Designing a nanobody against a cupin domain protein

The target is a cupin domain-containing protein from Bacillota, or possibly one domain of it: MVKRPEDMRKESIHELKGGRGTIELEHFFEEEDFCGKGRLYGISIIHPGDSIGMHRHEGEQEAYFILEGEAHYNDNGREVQLNPGDFTLCRDGESHAIANQGDTDLKYVAMIMYT

The binder starts as this nanobody: EVQLVESGGGLVQPGGSLRLSCAASGRTDSIFYMAWYRQAPGKGRELVAGIFDNGNTNYADSVKGRFTISRDNAKNTLYLQMNSLRPEDTAVYYCAALYAVQAGRSYSDEKDNVYWGQGTLVTVSS

This is the structural model for those sequences.
């Protein structure tokens, strides 16, 4: 299967996890593509001033890979800035949040795997 | 489900102090993060302070050094000590309780892991 950007399913989520503004998702996988092993694989876009609120994963883990922009990332209560090429893993039982405090769009690959 | 009841809001002069309380009842043993949010007139709701189940805290830059969040696990009560209050702190303050996201749900279905109280009004004015 080859999927072009225009063929990816787009989704807008308002105030995700109590965050600010609207998160745009571009899904690589649909439910059947996960083979029961996950529930998210795609690109997440966070506009300037917007965010995903604090959340903890259970029975799963979430990884980010930063493509564009700067992220203000909360890793289990510790704040850290991320730049393009940086990778994060929020493991099962861990918590994280991500915000765009910059002036350009933040884009990253997001993936959730079941554990 | 959890029920959250805020109290302690009121009218206070600039430079004054208030202590907000949020009593939690129901299913409280699975909450990993509790927080205070606020919403000023004409503005969006913003995080003020949060506390994790391990005791770690985080604060908005605008309140660091003036506000202290704490939690009494025996009473299932969240507190916000607000000192050196300013007119810009005027808002409705909301208690929030957060549950972990669960495997097997679609990503869009995860928006409702946050439970809110009814809010308590804080007015900072001469």
């Amino acid at each position: 299967m080859v999927k072009r950007p225009e063929d990816m399913r787009k989704e807008s989520i308002h105030e995700l996890k109590g965050g600010r503004g609207t998160i745009e998702l571009e899904h690589f996988f649909e439910e059947e593509d996960f083979c029961g092993k996950g529930r998210l694989y795609g690109i997440s876009i966070i506009h300037p001033g917007d965010s995903i609120g604090m959340h903890r994963h259970e029975g799963e883990q979430e990884a980010y890979f930063i493509l564009e922009g700067e992220a203000h990332y909360n890793d289990n209560g510790r704040e850290v800035q991320l730049n393009p090429g940086d990778f994060t893993l929020c493991r099962d039982g861990e918590s994280h949040a991500i915000a765009n405090q910059g002036d350009t769009d933040l884009k990253y690959v997001a993936m959730i795997m079941y554990t | 489900e959890v029920q959250l009841v805020e109290s302690g809001g009121g009218l206070v002069q600039p430079g004054g102090s208030l202590r907000l309380s949020c009593a939690a009842s129901g299913r409280t043993d699975s909450i990993f993060y509790m927080a205070w949010y606020r919403q000023a007139p004409g503005k969006g709701r913003e995080l003020v302070a949060g506390i994790f189940d391990n005791g770690n805290t985080n604060y908005a830059d605008s309140v660091k050094g003036r506000f202290t969040i704490s939690r009494d696990n025996a009473k299932n009560t969240l507190y916000l000590q607000m000192n050196s209050l300013r007119p810009e702190d005027t808002a409705v303050y909301y208690c929030a309780a957060l549950y972990a996201v669960q495997a097997g749900r679609s990503y869009s279905d995860e928006k409702d892991n946050v439970y809110w109280g009814q809010g308590t009004l804080v007015t900072v004015s001469s």

Residues are numbered sequentially along each chain, without an antibody scheme. On one side of the site, target residues Met54 to Glu60 offer a methionine, charged side chains and accessible backbone. On the other, target Ile13, Leu16, Leu25, Leu40 and Ile112 form a hydrophobic patch near Lys17 and Arg39. The binder's CDR3 spans both sides, while CDR1 and CDR2 gather around target Met54 and Arg56.

All structures and binding outcomes here are predicted, and none is measured. Each step mutates the template, meaning the best design so far, and is ranked against it.

1. Aspartate 53 to phenylalanine in CDR2 comes with arginine 105 to tyrosine in CDR3. The aspartate forms a salt bridge with target Arg56, and the arginine has a backbone hydrogen bond to target Arg39. The pair ranks lower, with no reliable pose. Losing the salt bridge is a plausible cause, but the two effects cannot be separated.

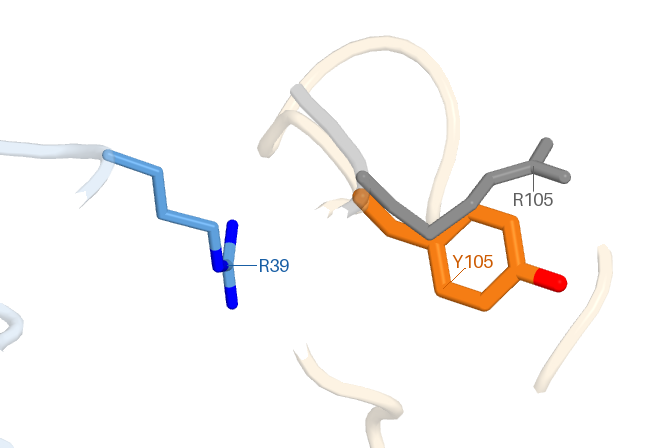
Arginine 105 to tyrosine beside target Arg39, with the old side chain gray, the new one orange and the target blue. Only one of the repeated predictions is pictured each time, with dashes for its possible hydrogen bonds; a bond that most other predictions lack is treated as absent in the text.

2. Glutamate 110 to tryptophan replaces a CDR3 residue that forms salt bridges with target Lys17 and Arg39. This design ranks lower and cannot be placed confidently on the target. The starting template probably relies on those charge pairs, which a neutral ring cannot supply.

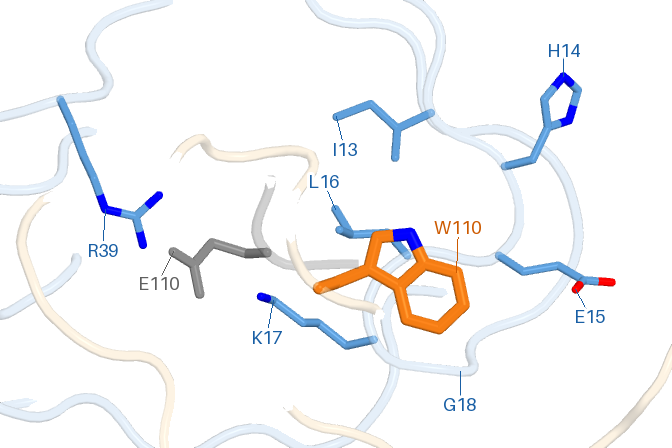
Glutamate 110 to tryptophan, with target Ile13 through Gly18 and Arg39.

3. Asparagine 58 to histidine in CDR2 accompanies tyrosine 107 to threonine in CDR3. The asparagine grazes target Asn74, while the tyrosine covers the hydrophobic patch. The ranking is about level, so the template stays. Histidine brushes target Met54, Asn74 and Gly77. Threonine keeps only Ile13 and Leu16 of the patch but hydrogen-bonds to target Arg39, so new contacts may offset lost packing.

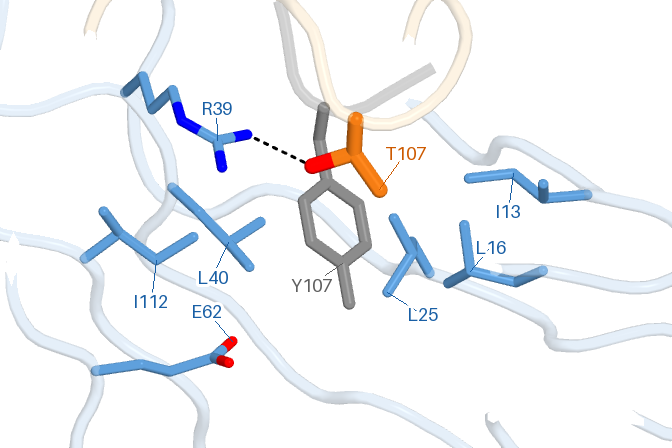
Tyrosine 107 to threonine among target Ile13, Leu16, Leu25, Arg39, Leu40 and Ile112.

4. Tyrosine 33 to histidine alters a CDR1 contact with target Met54, and tyrosine 107 to leucine alters the residue on the hydrophobic patch. Together they rank lower, and no dependable complex emerges. Since position 107 has just tolerated threonine, suspicion leans toward position 33, though neither mutation is isolated.

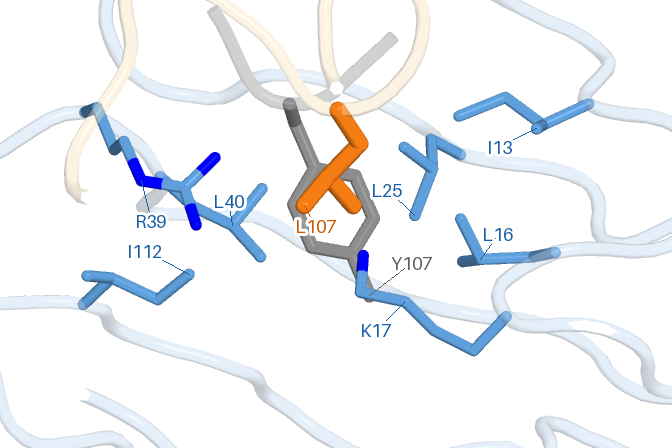
Tyrosine 107 to leucine among target Ile13, Leu16, Leu25, Leu40 and Ile112.

5. Phenylalanine 52 to histidine changes a CDR2 ring lying against target Met54 and Gly77. The result ranks lower, its pose uncertain. A smaller, more polar ring is probably a poorer partner for methionine.

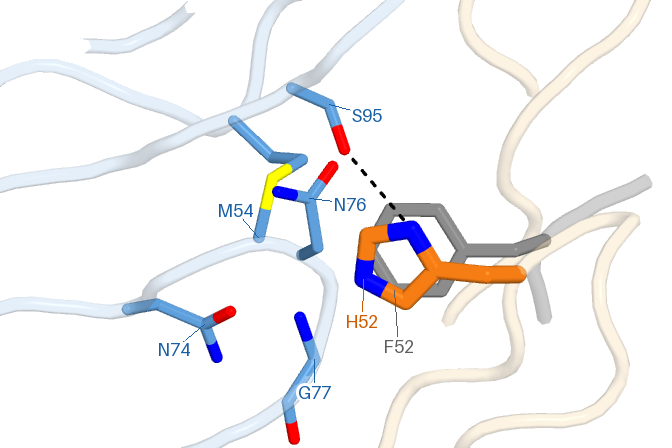
Phenylalanine 52 to histidine near target Met54, Asn74, Asn76, Gly77 and Ser95.

6. Asparagine 56 to isoleucine acts in CDR2, where the old residue just reaches target Asn76. It ranks higher and becomes the template. Isoleucine lightly touches both Asn76 and Gly77 of the target. A nonpolar side chain may settle better against this loop, although such faint contacts explain little.

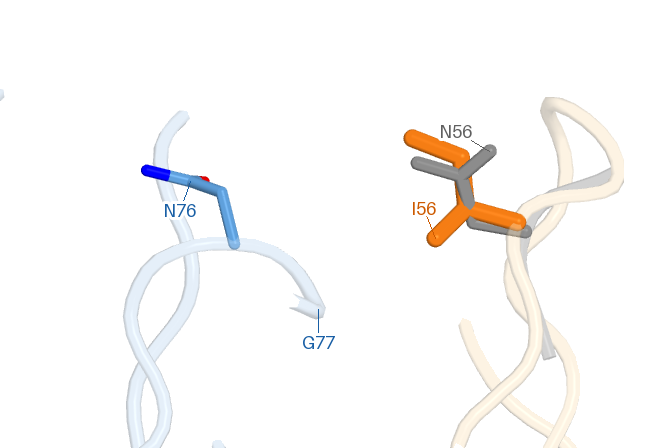
Asparagine 56 to isoleucine beside target Asn76 and Gly77.

7. Valine 101 to isoleucine enlarges a CDR3 residue that rests against target Lys17 and His55 and pairs its backbone with those of target Arg56 and Glu58. The rank hardly moves, and valine stays. Isoleucine makes the same contacts, suggesting that the backbone pairing matters more than an extra carbon.

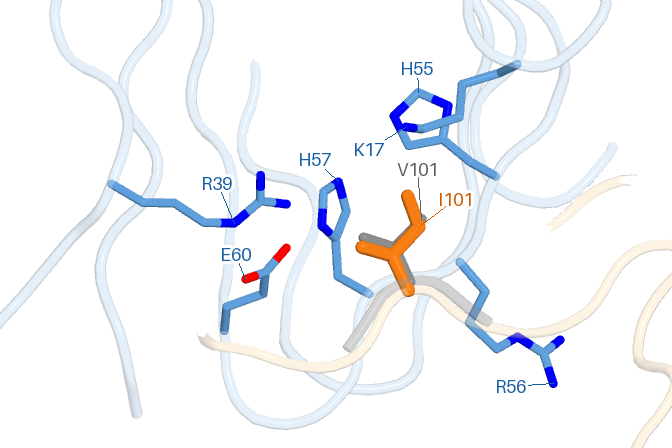
Valine 101 to isoleucine near target Lys17, His55, Arg56 and His57.

8. In CDR3, alanine 103 to proline replaces a residue that shares a backbone hydrogen bond with target Glu58 and touches target Gly59 and Tyr114. Proline ranks higher and is carried forward. It gives up the hydrogen bond but lies against target Gly59, Glu60 and Tyr114. Elsewhere, binder Val101 gains contact with target His57, while binder Trp116 leaves target Gly18. The ring may hold the loop in a shape that suits the site.

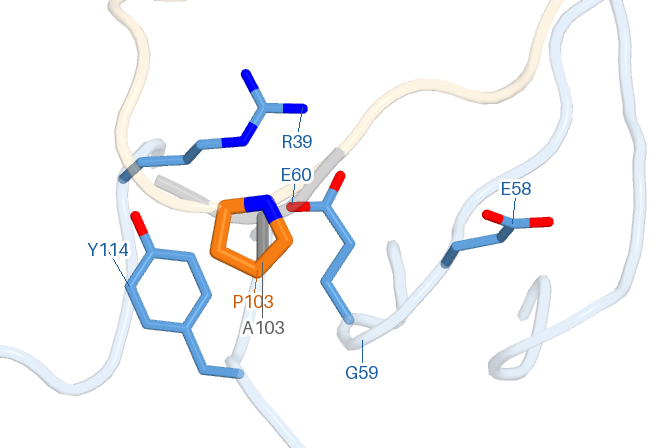
Alanine 103 to proline with target Glu58, Gly59, Glu60 and Tyr114.

9. Leucine 98 to phenylalanine changes a CDR3 side chain that sits against target Met54. The design ranks higher, so Phe98 joins the template. Yet the ring only skims target Lys17 and Met54, and the contacts do not explain the gain.

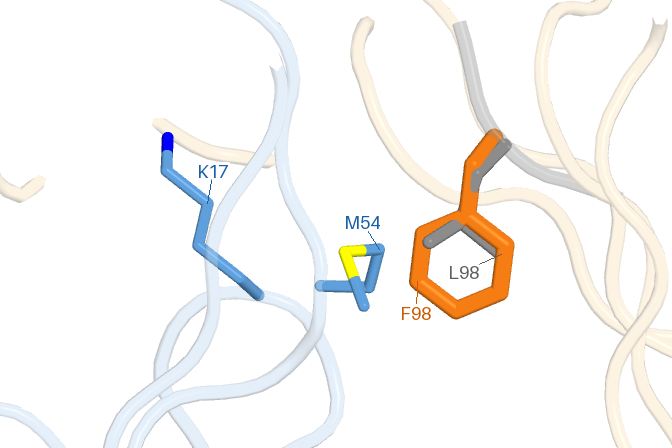
Leucine 98 to phenylalanine near target Lys17 and Met54.

10. Tyrosine 59 to valine shrinks a CDR2 residue in marginal contact with target Glu79. With the ranking essentially unchanged, the template keeps tyrosine. Valine's contact is equally marginal, as expected of a peripheral position. Binder Glu110 also comes near the like-charged target Glu60, at no evident net cost.

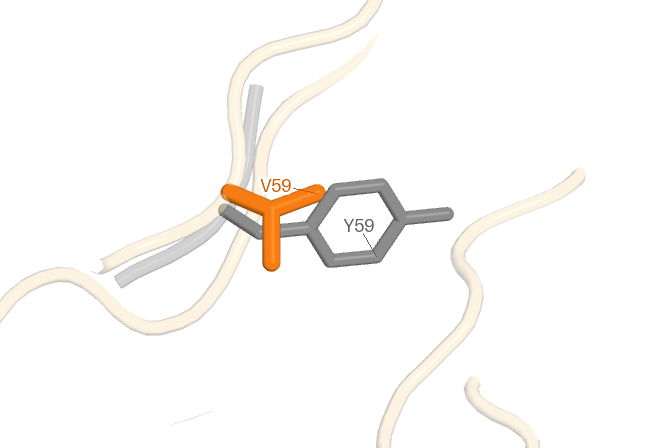
Tyrosine 59 to valine, with no target residue close enough to draw.

11. Aspartate 53 to proline replaces the CDR2 salt-bridge partner of target Arg56. The mutant ranks lower. Proline finds no lasting contact, although binder Phe52 now reaches target Ser95. Both designs lacking this aspartate have fallen behind, which suggests that the charge pair matters.

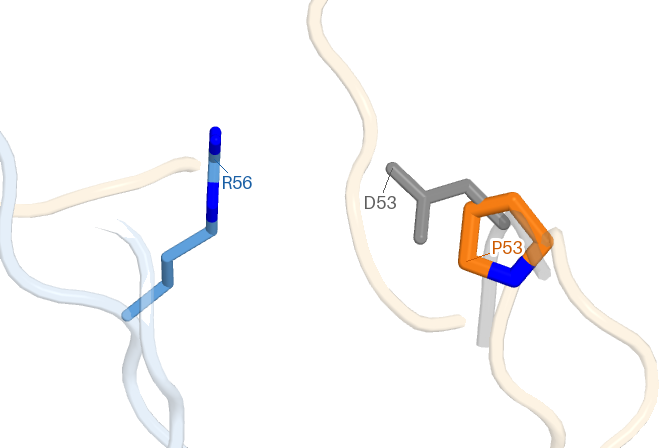
Aspartate 53 to proline beside target Arg56.

12. Alanine 100 to proline and glutamate 110 to tryptophan arrive together in CDR3. The alanine touches target Arg56 and Glu58, and the glutamate now only rests against target Lys17. This combination ranks higher, and both mutations enter the template. Proline keeps alanine's contacts, while tryptophan spreads over target Glu15, Leu16 and Lys17. Unlike in step 2, the glutamate has no salt bridges to lose, which may make it cheaper to replace. Proline may also stiffen the loop, so neither mutation can take sole credit.

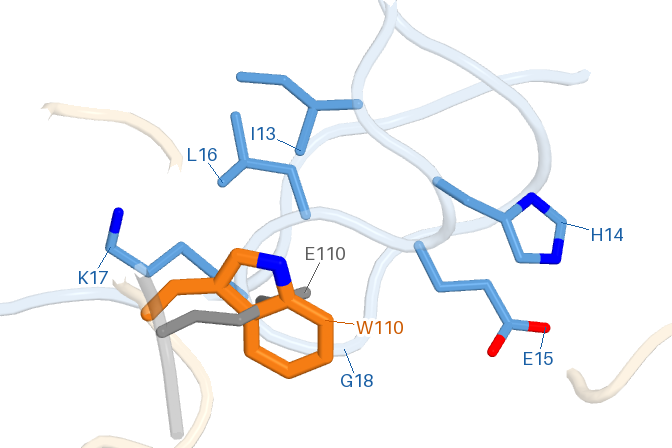
Glutamate 110 to tryptophan alongside target Ile13 through Gly18.

13. Tryptophan 110 to alanine removes the ring lying along target Glu15, Leu16 and Lys17. Alanine ranks lower, so tryptophan remains. The small side chain still meets Leu16 and Lys17 but loses Glu15, implying that broad coverage of this target loop helps in the present template.

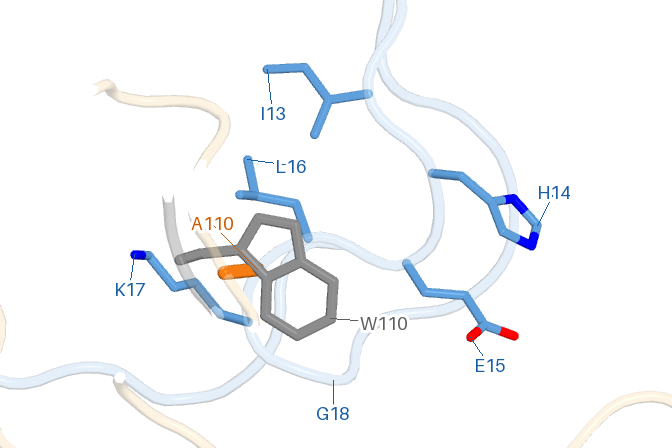
Tryptophan 110 to alanine alongside target Ile13 through Gly18.

14. Tyrosine 33 to threonine changes the CDR1 residue leaning on target Met54. It ranks far lower, and the prediction settles on no trustworthy pose. Threonine is probably too short to cover the methionine. Step 4, with the smaller histidine ring here, is also consistent with a need for a large aromatic face.

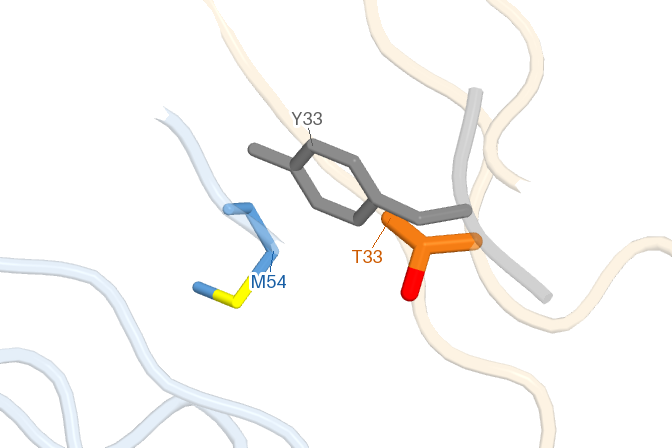
Tyrosine 33 to threonine beside target Met54.

15. Proline 100 to lysine swaps the CDR3 residue nestled against target Arg56 and Glu58. The design ranks far lower, without a credible bound arrangement. Alanine and proline both fit here, so lysine's length, or its positive charge near Arg56, is the likely problem.

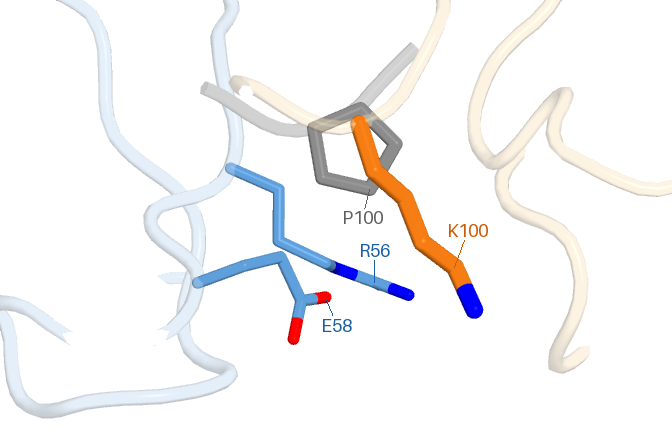
Proline 100 to lysine near target Arg56 and Glu58.

The best design is the template from step 12, which ranks far higher than the start and has a confidently predicted interface. It carries asparagine 56 to isoleucine, leucine 98 to phenylalanine, alanine 100 to proline, alanine 103 to proline and glutamate 110 to tryptophan.

Its sequence is: EVQLVESGGGLVQPGGSLRLSCAASGRTDSIFYMAWYRQAPGKGRELVAGIFDNGITNYADSVKGRFTISRDNAKNTLYLQMNSLRPEDTAVYYCAAFYPVQPGRSYSDWKDNVYWGQGTLVTVSS

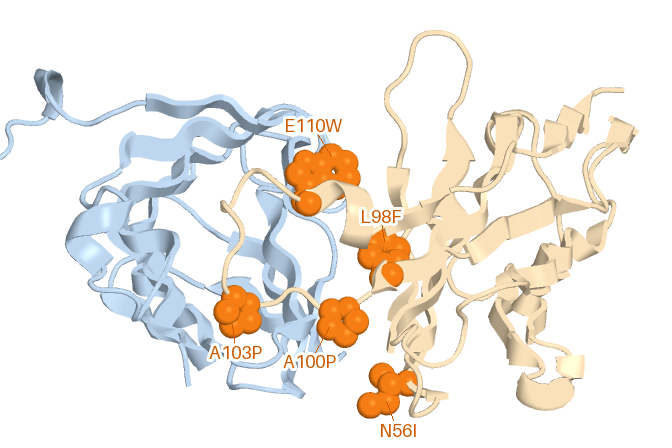
The final complex, with the target pale blue, the binder pale orange and the side chains that differ from the start as orange spheres.

Against this target, the predictions favor aromatic rings around target Met54, especially binder Tyr33 and Phe52, with the untested Phe32 alongside. They also favor an aspartate at binder position 53 facing target Arg56. Binder Ile56 and Phe98 each help, for less clear reasons.

In CDR3, they favor compact residues along target Arg56 to Glu60: proline or alanine at 100, valine or isoleucine at 101 with its backbone paired to the target, and proline at 103. Binder Tyr107 covers the hydrophobic patch, though threonine is tolerated in one paired mutation. Tryptophan at 110 suits target Glu15 to Lys17 in the later, proline-containing loop, but is disfavored in the starting design, where it displaces salt bridges.

The changes to avoid, by these predictions, are smaller polar residues at binder positions 33 and 52, loss of the acid at 53, lysine at 100, and trimming Trp110 to alanine.